# Point mutations in a nanobody designed against MsrB

The target is peptide methionine sulfoxide reductase MsrB, an enzyme that repairs oxidized methionine in proteins. The binder is a nanobody (VHH) of 116 residues. All structures and binding effects described here are computed, and none has been measured in an experiment.

Target sequence: MSRDEPRFDPERDEEWRSRLTPLQYHVTREGGTERPGTGSLNMEDRDGDYFCICCGNLLFTSQMKYDSGCGWPAFHTEHPEAGIRRLEDTSHGMVRVEVRCKDCDAHLGHVFDDGPLSLGGERYCINSASLDFVPEASQ

Starting nanobody sequence: EVKLVESGGGLVQPGGSLRLSCAASGSFFYFYIHGWYRQTPGKQRDLVADIEMAGYDGYGDSVKGRFTISRDNTKNTVYLQMNSLKPEDTAVYYCYGVGLNFKIYWGQGTQVTVSS

Folding the sequences together gives this model.
């Protein structure tokens, strides 16, 4: 009982396959990356919260989002209770850090250390397809 | 540092064809996404086509069925075959790449002009 990794759950996977769009499933369950500039949340600037599209875990708030000039939603930190898992990947001669949802193991994106120093120096580069945005006005 | 080098631009008649190429040079580097945008003066850059490391490709709506992107994995090079060219395809074509760090790299651009 020492393993930290989430286990595959066929009933959860069946629910995701039936509910998620093909792109959402590809990104979150197959480790895909949406095309730069195509994500629906790239330019999202309303106040609100960003949840995991697979399981509803609260991951980011609008105050954590910033314009990094890249083609994906960028956040400088995660919600304190998000518990986002970090997985180091040294393939391809580069150290990358994948980030995943703690509850359902959804692939979210990557975190890098080239973010604004005044905000902590990190850049969470996150697929729109992994997020469900709920505006503050609708809550 | 990675540099993107475009070639193959030029002047062509409507209905004609061109083949663009874009090679990464100056270092051994893998692109997560590698492809092409184009720009006419006073307008935003528009996606033309790109291809992911896993081989999935995508096209802008105005070029689907006429343009084909391909990649030579051994040369870290992408090619854009442009068929049935129209005057509205006239633009500066920019090679771009998205590195594994999800930063975007741009080439210097090559002019494509479609005119009778």
């Amino acid at each position: 009982m020492s393993r930290d990794e989430p286990r595959f759950d066929p009933e959860r996977d069946e629910e995701w396959r039936s509910r998620l769009t093909p792109l959402q499933y590809h990104v979150t369950r197959e480790g895909g990356t949406e095309r730069p500039g195509t994500g629906s949340l790239n330019m999202e600037d309303r106040d609100g919260d960003y949840f995991c599209i697979c399981c509803g875990n609260l991951l980011f708030t609008s105050q954590m989002k910033y314009d990094s000039g890249c083609g994906w939603p960028a956040f400088h930190t995660e919600h304190p209770e998000a518990g986002i898992r970090r997985l180091e990947d040294t393939s391809h001669g580069m150290v990358r850090v994948e980030v995943r949802c703690k509850d359902c193991d959804a692939h979210l994106g990557h975190v890098f250390d080239d973010g604004p120093l005044s905000l902590g120096g990190e850049r969470y580069c996150i697929n729109s397809a992994s997020l469900d945005f709920v505006p503050e006005a609708s809550q | 540092e990675v540099k993107l080098v475009e070639s193959g631009g030029g002047l062509v008649q409507p209905g004609g064809s061109l083949r663009l190429s874009c090679a990464a040079s100056g270092s051994f580097f893998y692109f997560y996404i590698h492809g092409w945008y184009r720009q006419t003066p006073g307008k935003q850059r528009d996606l033309v086509a790109d291809i992911e490391m896993a081989g999935y490709d995508g096209y802008g709506d105005s070029v689907k069925g006429r343009f084909t992107i391909s990649r030579d994995n051994t040369k870290n090079t992408v090619y854009l075959q442009m068929n049935s060219l129209k005057p509205e395809d006239t633009a500066v074509y920019y090679c771009y790449g998205v590195g594994l760090n999800f930063k975007i790299y741009w080439g210097q651009g090559t002019q494509v002009t479609v005119s009778s």

The site on the target takes in a helical segment (P22, L23, H26, E30), the loop that follows it (G31 to P36), further loop residues (C70, W72, H92, M94, D114) and strand residues (R96, H110, F112, R123, C125). Numbering runs sequentially along each chain and follows no antibody scheme. Each trial makes a mutation in the best design so far and is compared with that design. The starting nanobody has no reliably predicted placement on the target.

## Trial 1: D57E

D57E lengthens an acidic side chain in the binder's CDR2 by one methylene. No contacts can be assigned to the original aspartate. The mutation is predicted to be tolerated, with no clear gain. The binding mode remains uncertain, and the starting design is kept.

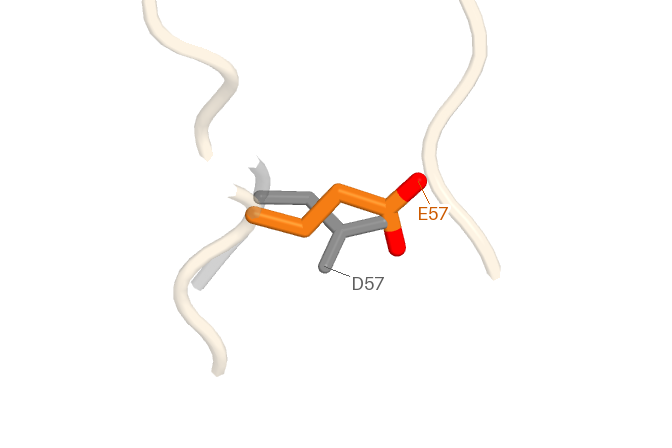
D57E in superimposed models, with no target residue near enough to draw; close-ups show the old side chain in gray, the new one in orange and target residues in blue. These views use one predicted model apiece and draw its polar contacts as dashes; the description keeps to bonds found in a majority of the models.

## Trial 2: Y96P

Y96P puts proline at the base of the binder's CDR3, where the tyrosine has no established target partner. This variant underperforms in silico and is dropped. Its placement is also unreliable, so contacts cannot explain the loss. Proline lacks a backbone NH and may disturb the strand leading into the loop.

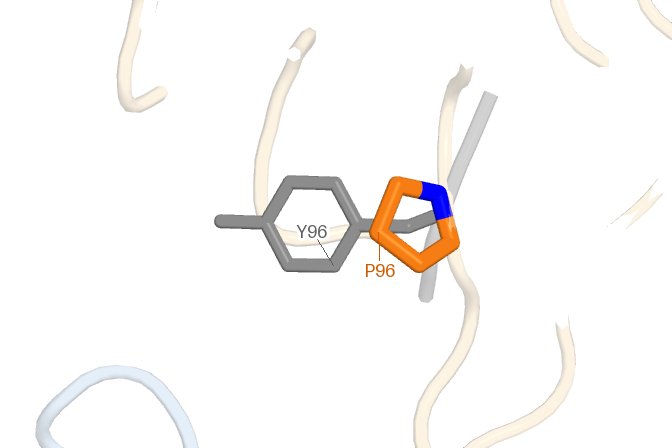
Y96P in superimposed models, with no target residue within drawing range.

## Trial 3: E52N

E52N exchanges a CDR2 glutamate, whose contacts are undefined at this stage, for a shorter, neutral amide. The exchange is predicted to be damaging and is not retained. The length or charge of glutamate may matter, but neither model is dependable enough to show how.

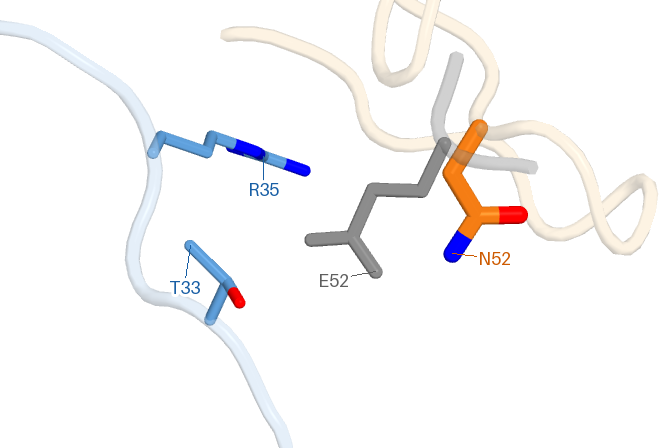
E52N with target residues T33 and R35.

## Trial 4: F102D

F102D replaces an aromatic ring in CDR3, without known contacts so far, with a small acid. In silico the variant performs about as well as the starting design, which stays in place. Neither docks convincingly, so the tie says little about what this position needs.

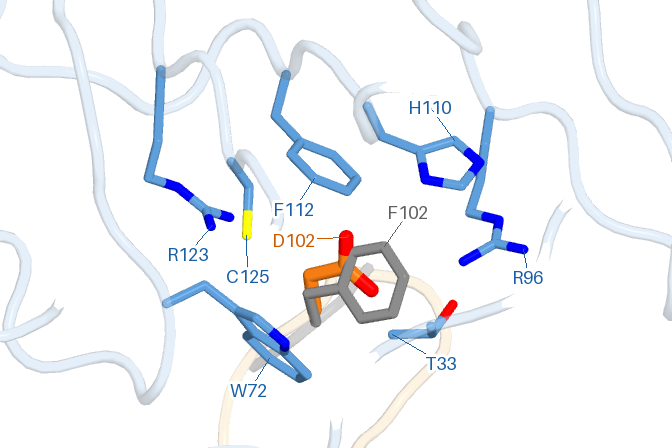
F102D among target residues including T33, W72, H110, F112 and C125.

## Trial 5: Y30I

The binder's Y30 lies in CDR1 and cannot yet be paired with any target residue. Y30I substitutes a branched aliphatic side chain for its phenol. The predicted effect is neutral. No credible binding mode emerges, and tyrosine is retained.

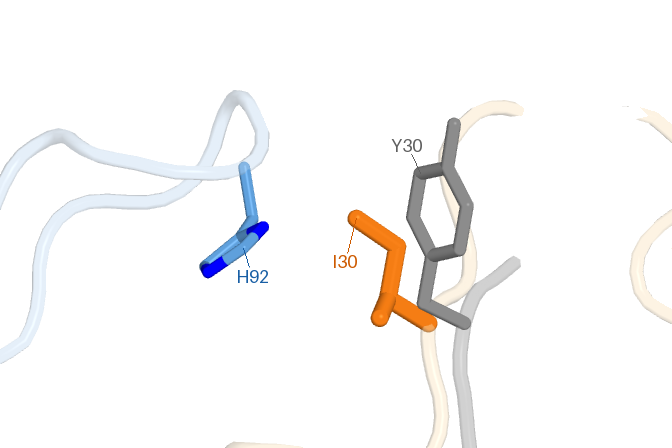
Y30I with target residue H92.

## Trial 6: Y56F

Y56F removes the hydroxyl from a CDR2 tyrosine whose partners are unresolved. The loss is predicted to be tolerated, but brings no advantage and is not adopted. With the complex still ill defined, this is only weak evidence that the hydroxyl is dispensable.

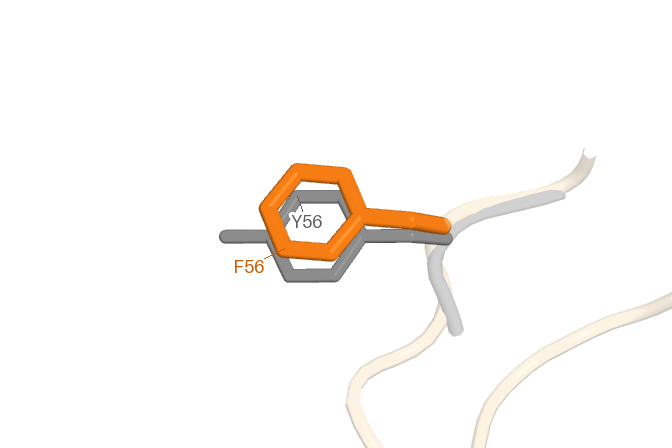
Y56F in superimposed models, with no target residue close enough to appear.

## Trial 7: I33M

I33M trades a branched hydrophobic residue in CDR1, with no assignable contacts, for a longer, more flexible one. The computed outcome is essentially unchanged. The nanobody's position on the target stays unsettled, and the starting design remains the best design so far.

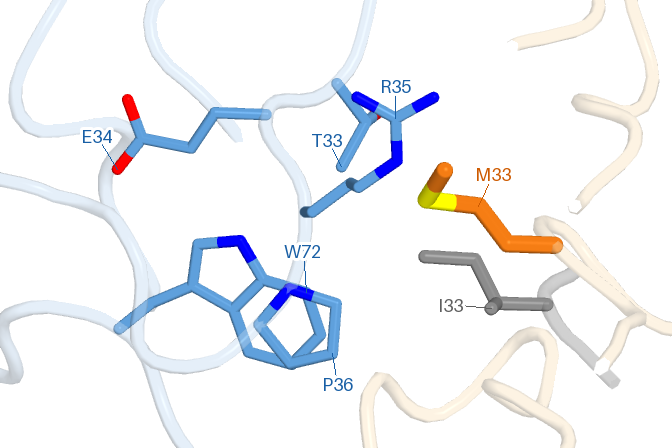
I33M with target residues T33, E34, R35, P36 and W72.

## Trial 8: M53H

M53H replaces a CDR2 methionine, likewise without defined contacts, with a polar imidazole ring. The variant outperforms the starting design in silico and becomes the best design so far.

The nanobody now has a credible placement, in which its H53 hydrogen-bonds to the backbone of target G31. Glycine leaves the main chain accessible, and histidine is a much better hydrogen-bonding partner than methionine. This bond plausibly helps fix CDR2 against the target loop. Subsequent mutations are made on a design that carries H53.

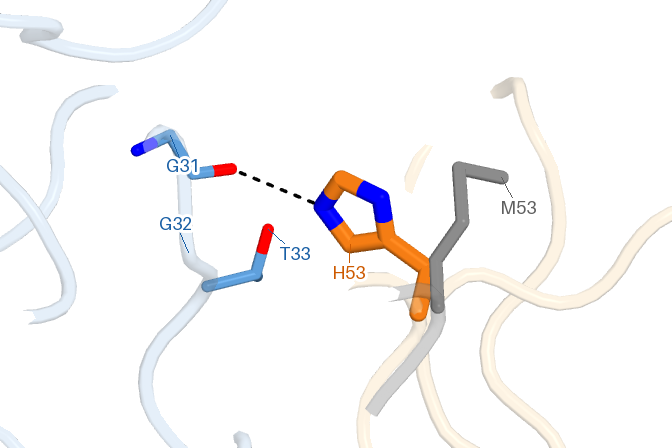
M53H in superimposed models, with target residues G31, G32 and T33.

## Trial 9: I104M

In the M53H design, CDR3 residue I104 rests against target P36. I104M makes this side chain unbranched and more flexible. The mutation is predicted to be damaging and is discarded. The complex is no longer well defined. Since both residues are hydrophobic, shape is the likely difference: compact isoleucine may fit the proline ring better.

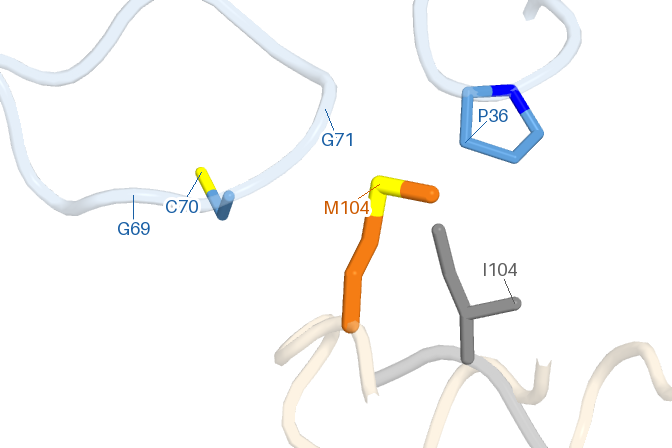
I104M with target residues P36, G69, C70 and G71.

## Trial 10: I33T

The binder's I33 makes packing contact with the target's T33. I33T keeps the branching but makes the side chain smaller and polar. The variant underperforms by a wide margin in silico, and isoleucine stays. No dependable placement remains. Nonpolar bulk probably matters here, which is consistent with the tolerance of methionine in trial 7, although that comparison lacked a defined interface.

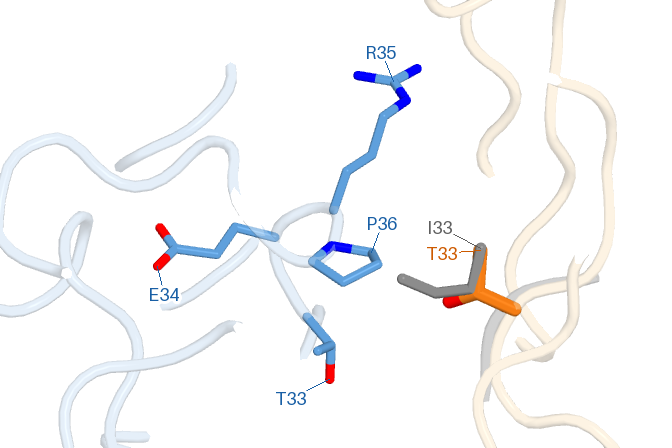
The binder's I33T mutation with target residues T33, E34, R35 and P36.

## Trial 11: A54S

A54, in CDR2, only grazes target H26, E30, G31 and G32. A54S adds a hydroxyl to it. The addition is predicted to be damaging, so it is not kept. The binding mode becomes uncertain, and such light contacts do not readily explain why. One possibility is that the hydroxyl is partly shielded from water without finding a partner.

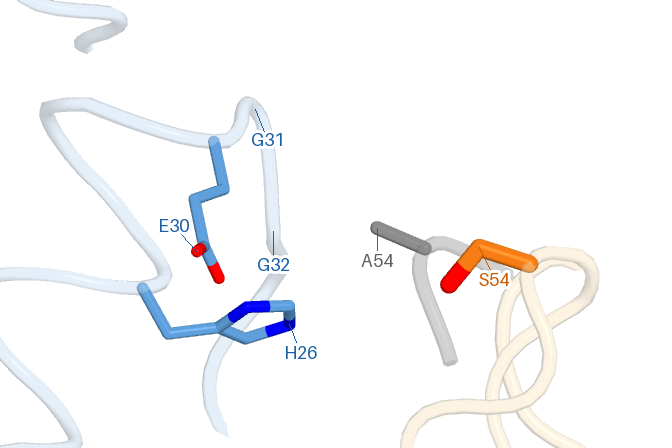
A54S with target residues H26, E30, G31 and G32.

## Trial 12: Y96D

With H53 present, the binder's Y96 lies against target P36. Y96D replaces its ring with a short, negatively charged side chain. The predicted damage is large, and the mutation is rejected. The variant cannot be placed reliably. Aromatic rings pack well on proline, and aspartate probably loses that fit while bringing charge to a nonpolar contact.

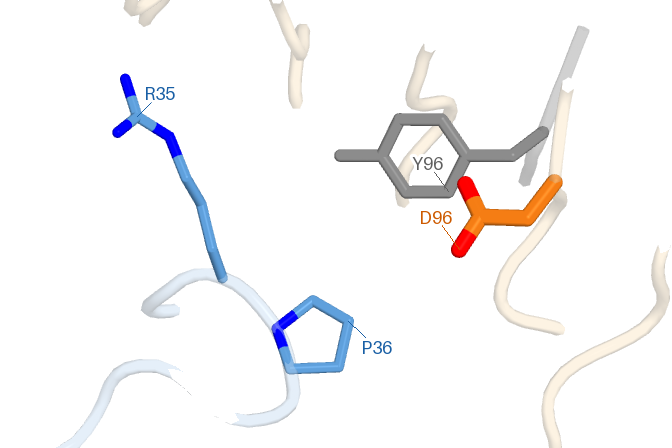
Y96D with target residues R35 and P36.

## Trial 13: V98S

V98 in CDR3 nestles against target P36 and W72. V98S makes it smaller and polar. In silico, this variant severely underperforms the M53H design, which is retained. The model no longer settles on a binding mode. Proline and tryptophan offer a largely hydrophobic surface, which serine is probably too small and too hydrophilic to cover.

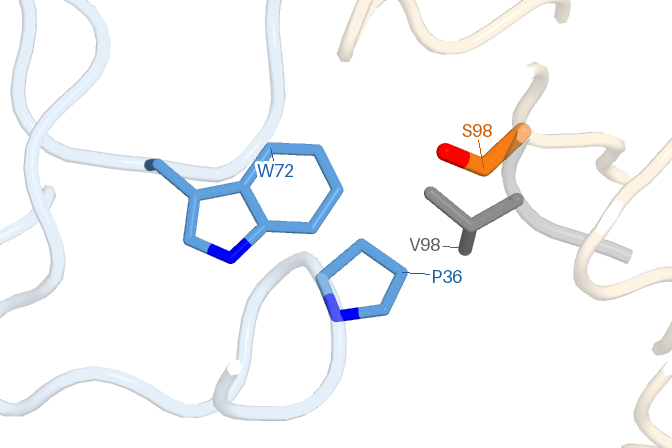
V98S with target residues P36 and W72.

## Trial 14: E52T

The binder's E52 hydrogen-bonds to target H26 and to the backbone of target T33, and packs against H26, G32 and T33. E52T shortens it and removes its charge. The change is predicted to be highly damaging and is set aside. No trustworthy contacts remain to inspect. Asparagine also underperformed here in trial 3, suggesting that a long carboxylate is needed to bridge the target's helix and loop. Neither trial separates length from charge.

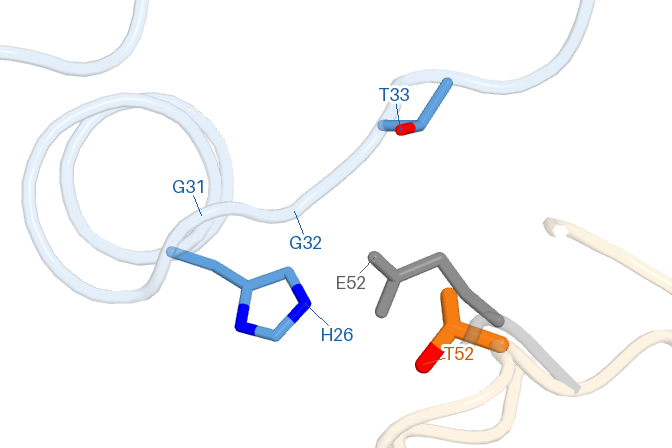
E52T superimposed on the earlier complex, with target residues H26, G31, G32 and T33.

## Trial 15: Y96F

Y96F keeps the binder ring that lies against target P36 and removes only its hydroxyl. The variant strongly underperforms in silico and is not carried forward. Its placement is uncertain, and the contacts do not account for the loss, since the tyrosine shows no hydrogen bond to the target. Proline, aspartate and phenylalanine all fare worse here, so the whole phenol appears to matter, perhaps partly for the nanobody's own structure.

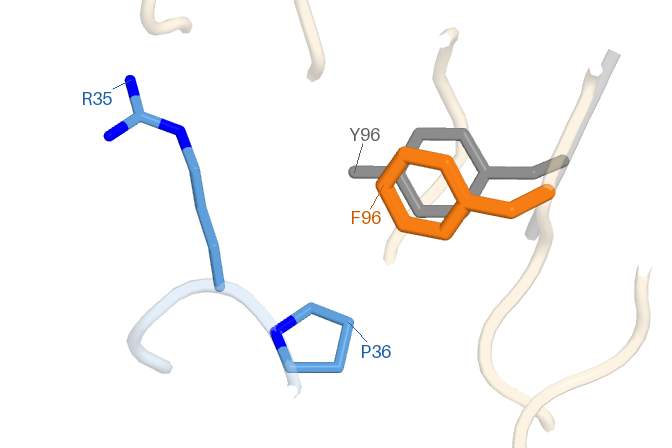
Y96F with target residues R35 and P36.

## Trial 16: Y56S

Y56 in CDR2 leans on target H26. Y56S retains a hydroxyl but removes the ring. The mutation is predicted to be damaging, and tyrosine is kept. The complex again becomes poorly defined. Together with the tentative tolerance of phenylalanine in trial 6, this suggests that the ring is the useful part, supplying a broad surface against the helix.

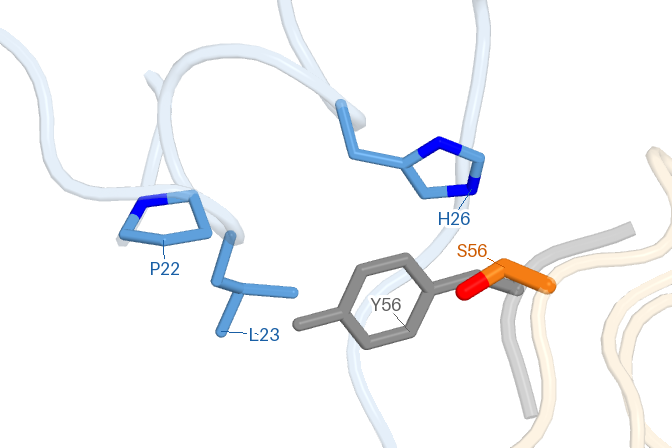
Y56S superimposed on the earlier complex, with target residues P22, L23 and H26.

## Trial 17: F102K

In the M53H design, CDR3 residue F102 packs among target T33, W72, H110, F112 and C125. F102K replaces the ring with a flexible chain ending in an amine. The mutation is predicted to be strongly advantageous, and the variant becomes the best design so far.

K102 preserves the packing with target T33, W72, F112 and C125 and now hydrogen-bonds to H110. Its methylenes apparently serve the nonpolar walls of the pocket while its tip satisfies a polar partner, which phenylalanine cannot do. Aspartate, neutral in trial 4 before H53 was present, is polar but lacks this reach. Elsewhere, the binder's I33 gains contact with target R35, and its H53 gains a hydrogen bond to target T33. Some of the benefit may therefore come from better seating of the whole nanobody.

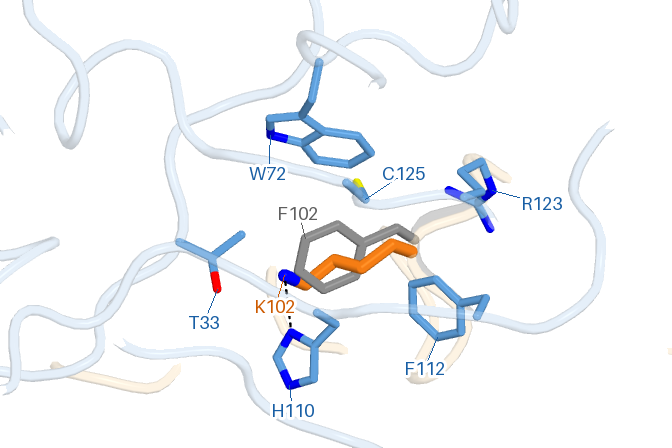
F102K with target residues T33, W72, H110, F112, R123 and C125.

## Trial 18: G58Y

G58, in CDR2, makes only glancing contact with target R35. G58Y introduces a large aromatic side chain there. Against the design carrying H53 and K102, the variant underperforms heavily in silico and is dropped. It has no reliable placement. Tyrosine may crowd target R35, which forms a salt bridge with the binder's D50, or the backbone may need the freedom of glycine.

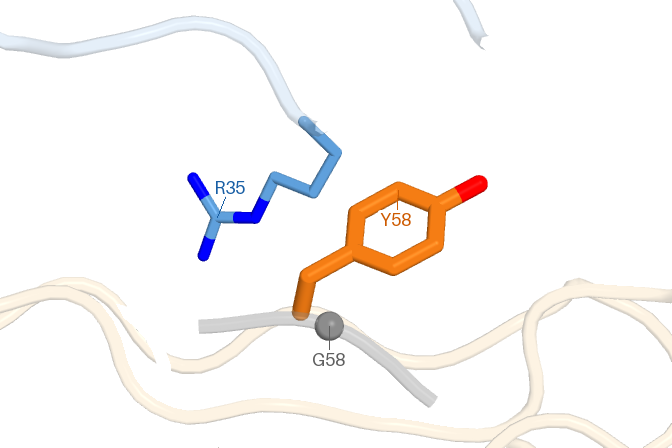
G58Y with target residue R35.

## The final design

The best design overall is M53H+F102K, from trial 17. It far outperforms the starting nanobody in silico, although its predicted interface is only moderately certain.

Final nanobody sequence: EVKLVESGGGLVQPGGSLRLSCAASGSFFYFYIHGWYRQTPGKQRDLVADIEHAGYDGYGDSVKGRFTISRDNTKNTVYLQMNSLKPEDTAVYYCYGVGLNKKIYWGQGTQVTVSS

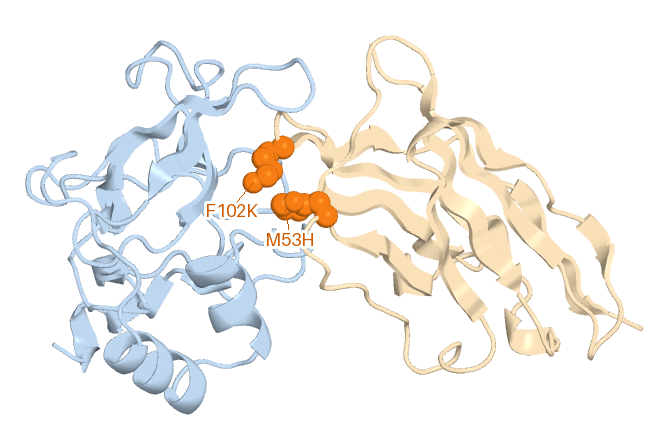
The whole final complex, with the target in pale blue, the binder in pale orange and the side chains changed by M53H+F102K as orange spheres.

## What the predictions favor at this site

Along the target's helix and adjoining loop, the predictions favor precise hydrogen bonding from CDR2. Histidine at binder position 53 engages the G31 backbone and T33, while glutamate at 52 links H26 to the T33 backbone. Beside them, a ring at binder position 56 covers target P22, L23 and H26.

Around target P36 and W72, the models prefer closely fitted packing: tyrosine at binder position 96 against the proline, and branched hydrophobic residues at 98 and 104 against both. Binder position 33 likewise suits a nonpolar side chain, packed against target T33 and R35. The pocket containing target W72, H110, F112 and C125 favors a long side chain with a polar tip, represented by lysine at binder position 102.

Other modelled contacts were not probed within a defined interface, so their importance is unknown. Binder Y30 meets target H92, and binder Y32 packs against target T33 and hydrogen-bonds to R96 and H110. Binder L47 and D50 engage target R35, binder L100 contacts target M94 and R96, and the backbone of binder N101 hydrogen-bonds to target R123.

The predictions argue against small polar replacements at binder positions 33, 56, 96 and 98, shorter neutral residues at 52, and bulk at 58. Even the conservative mutations Y96F, I104M and A54S are disfavored, which suggests that exact side-chain fit matters at this site as well as chemical class.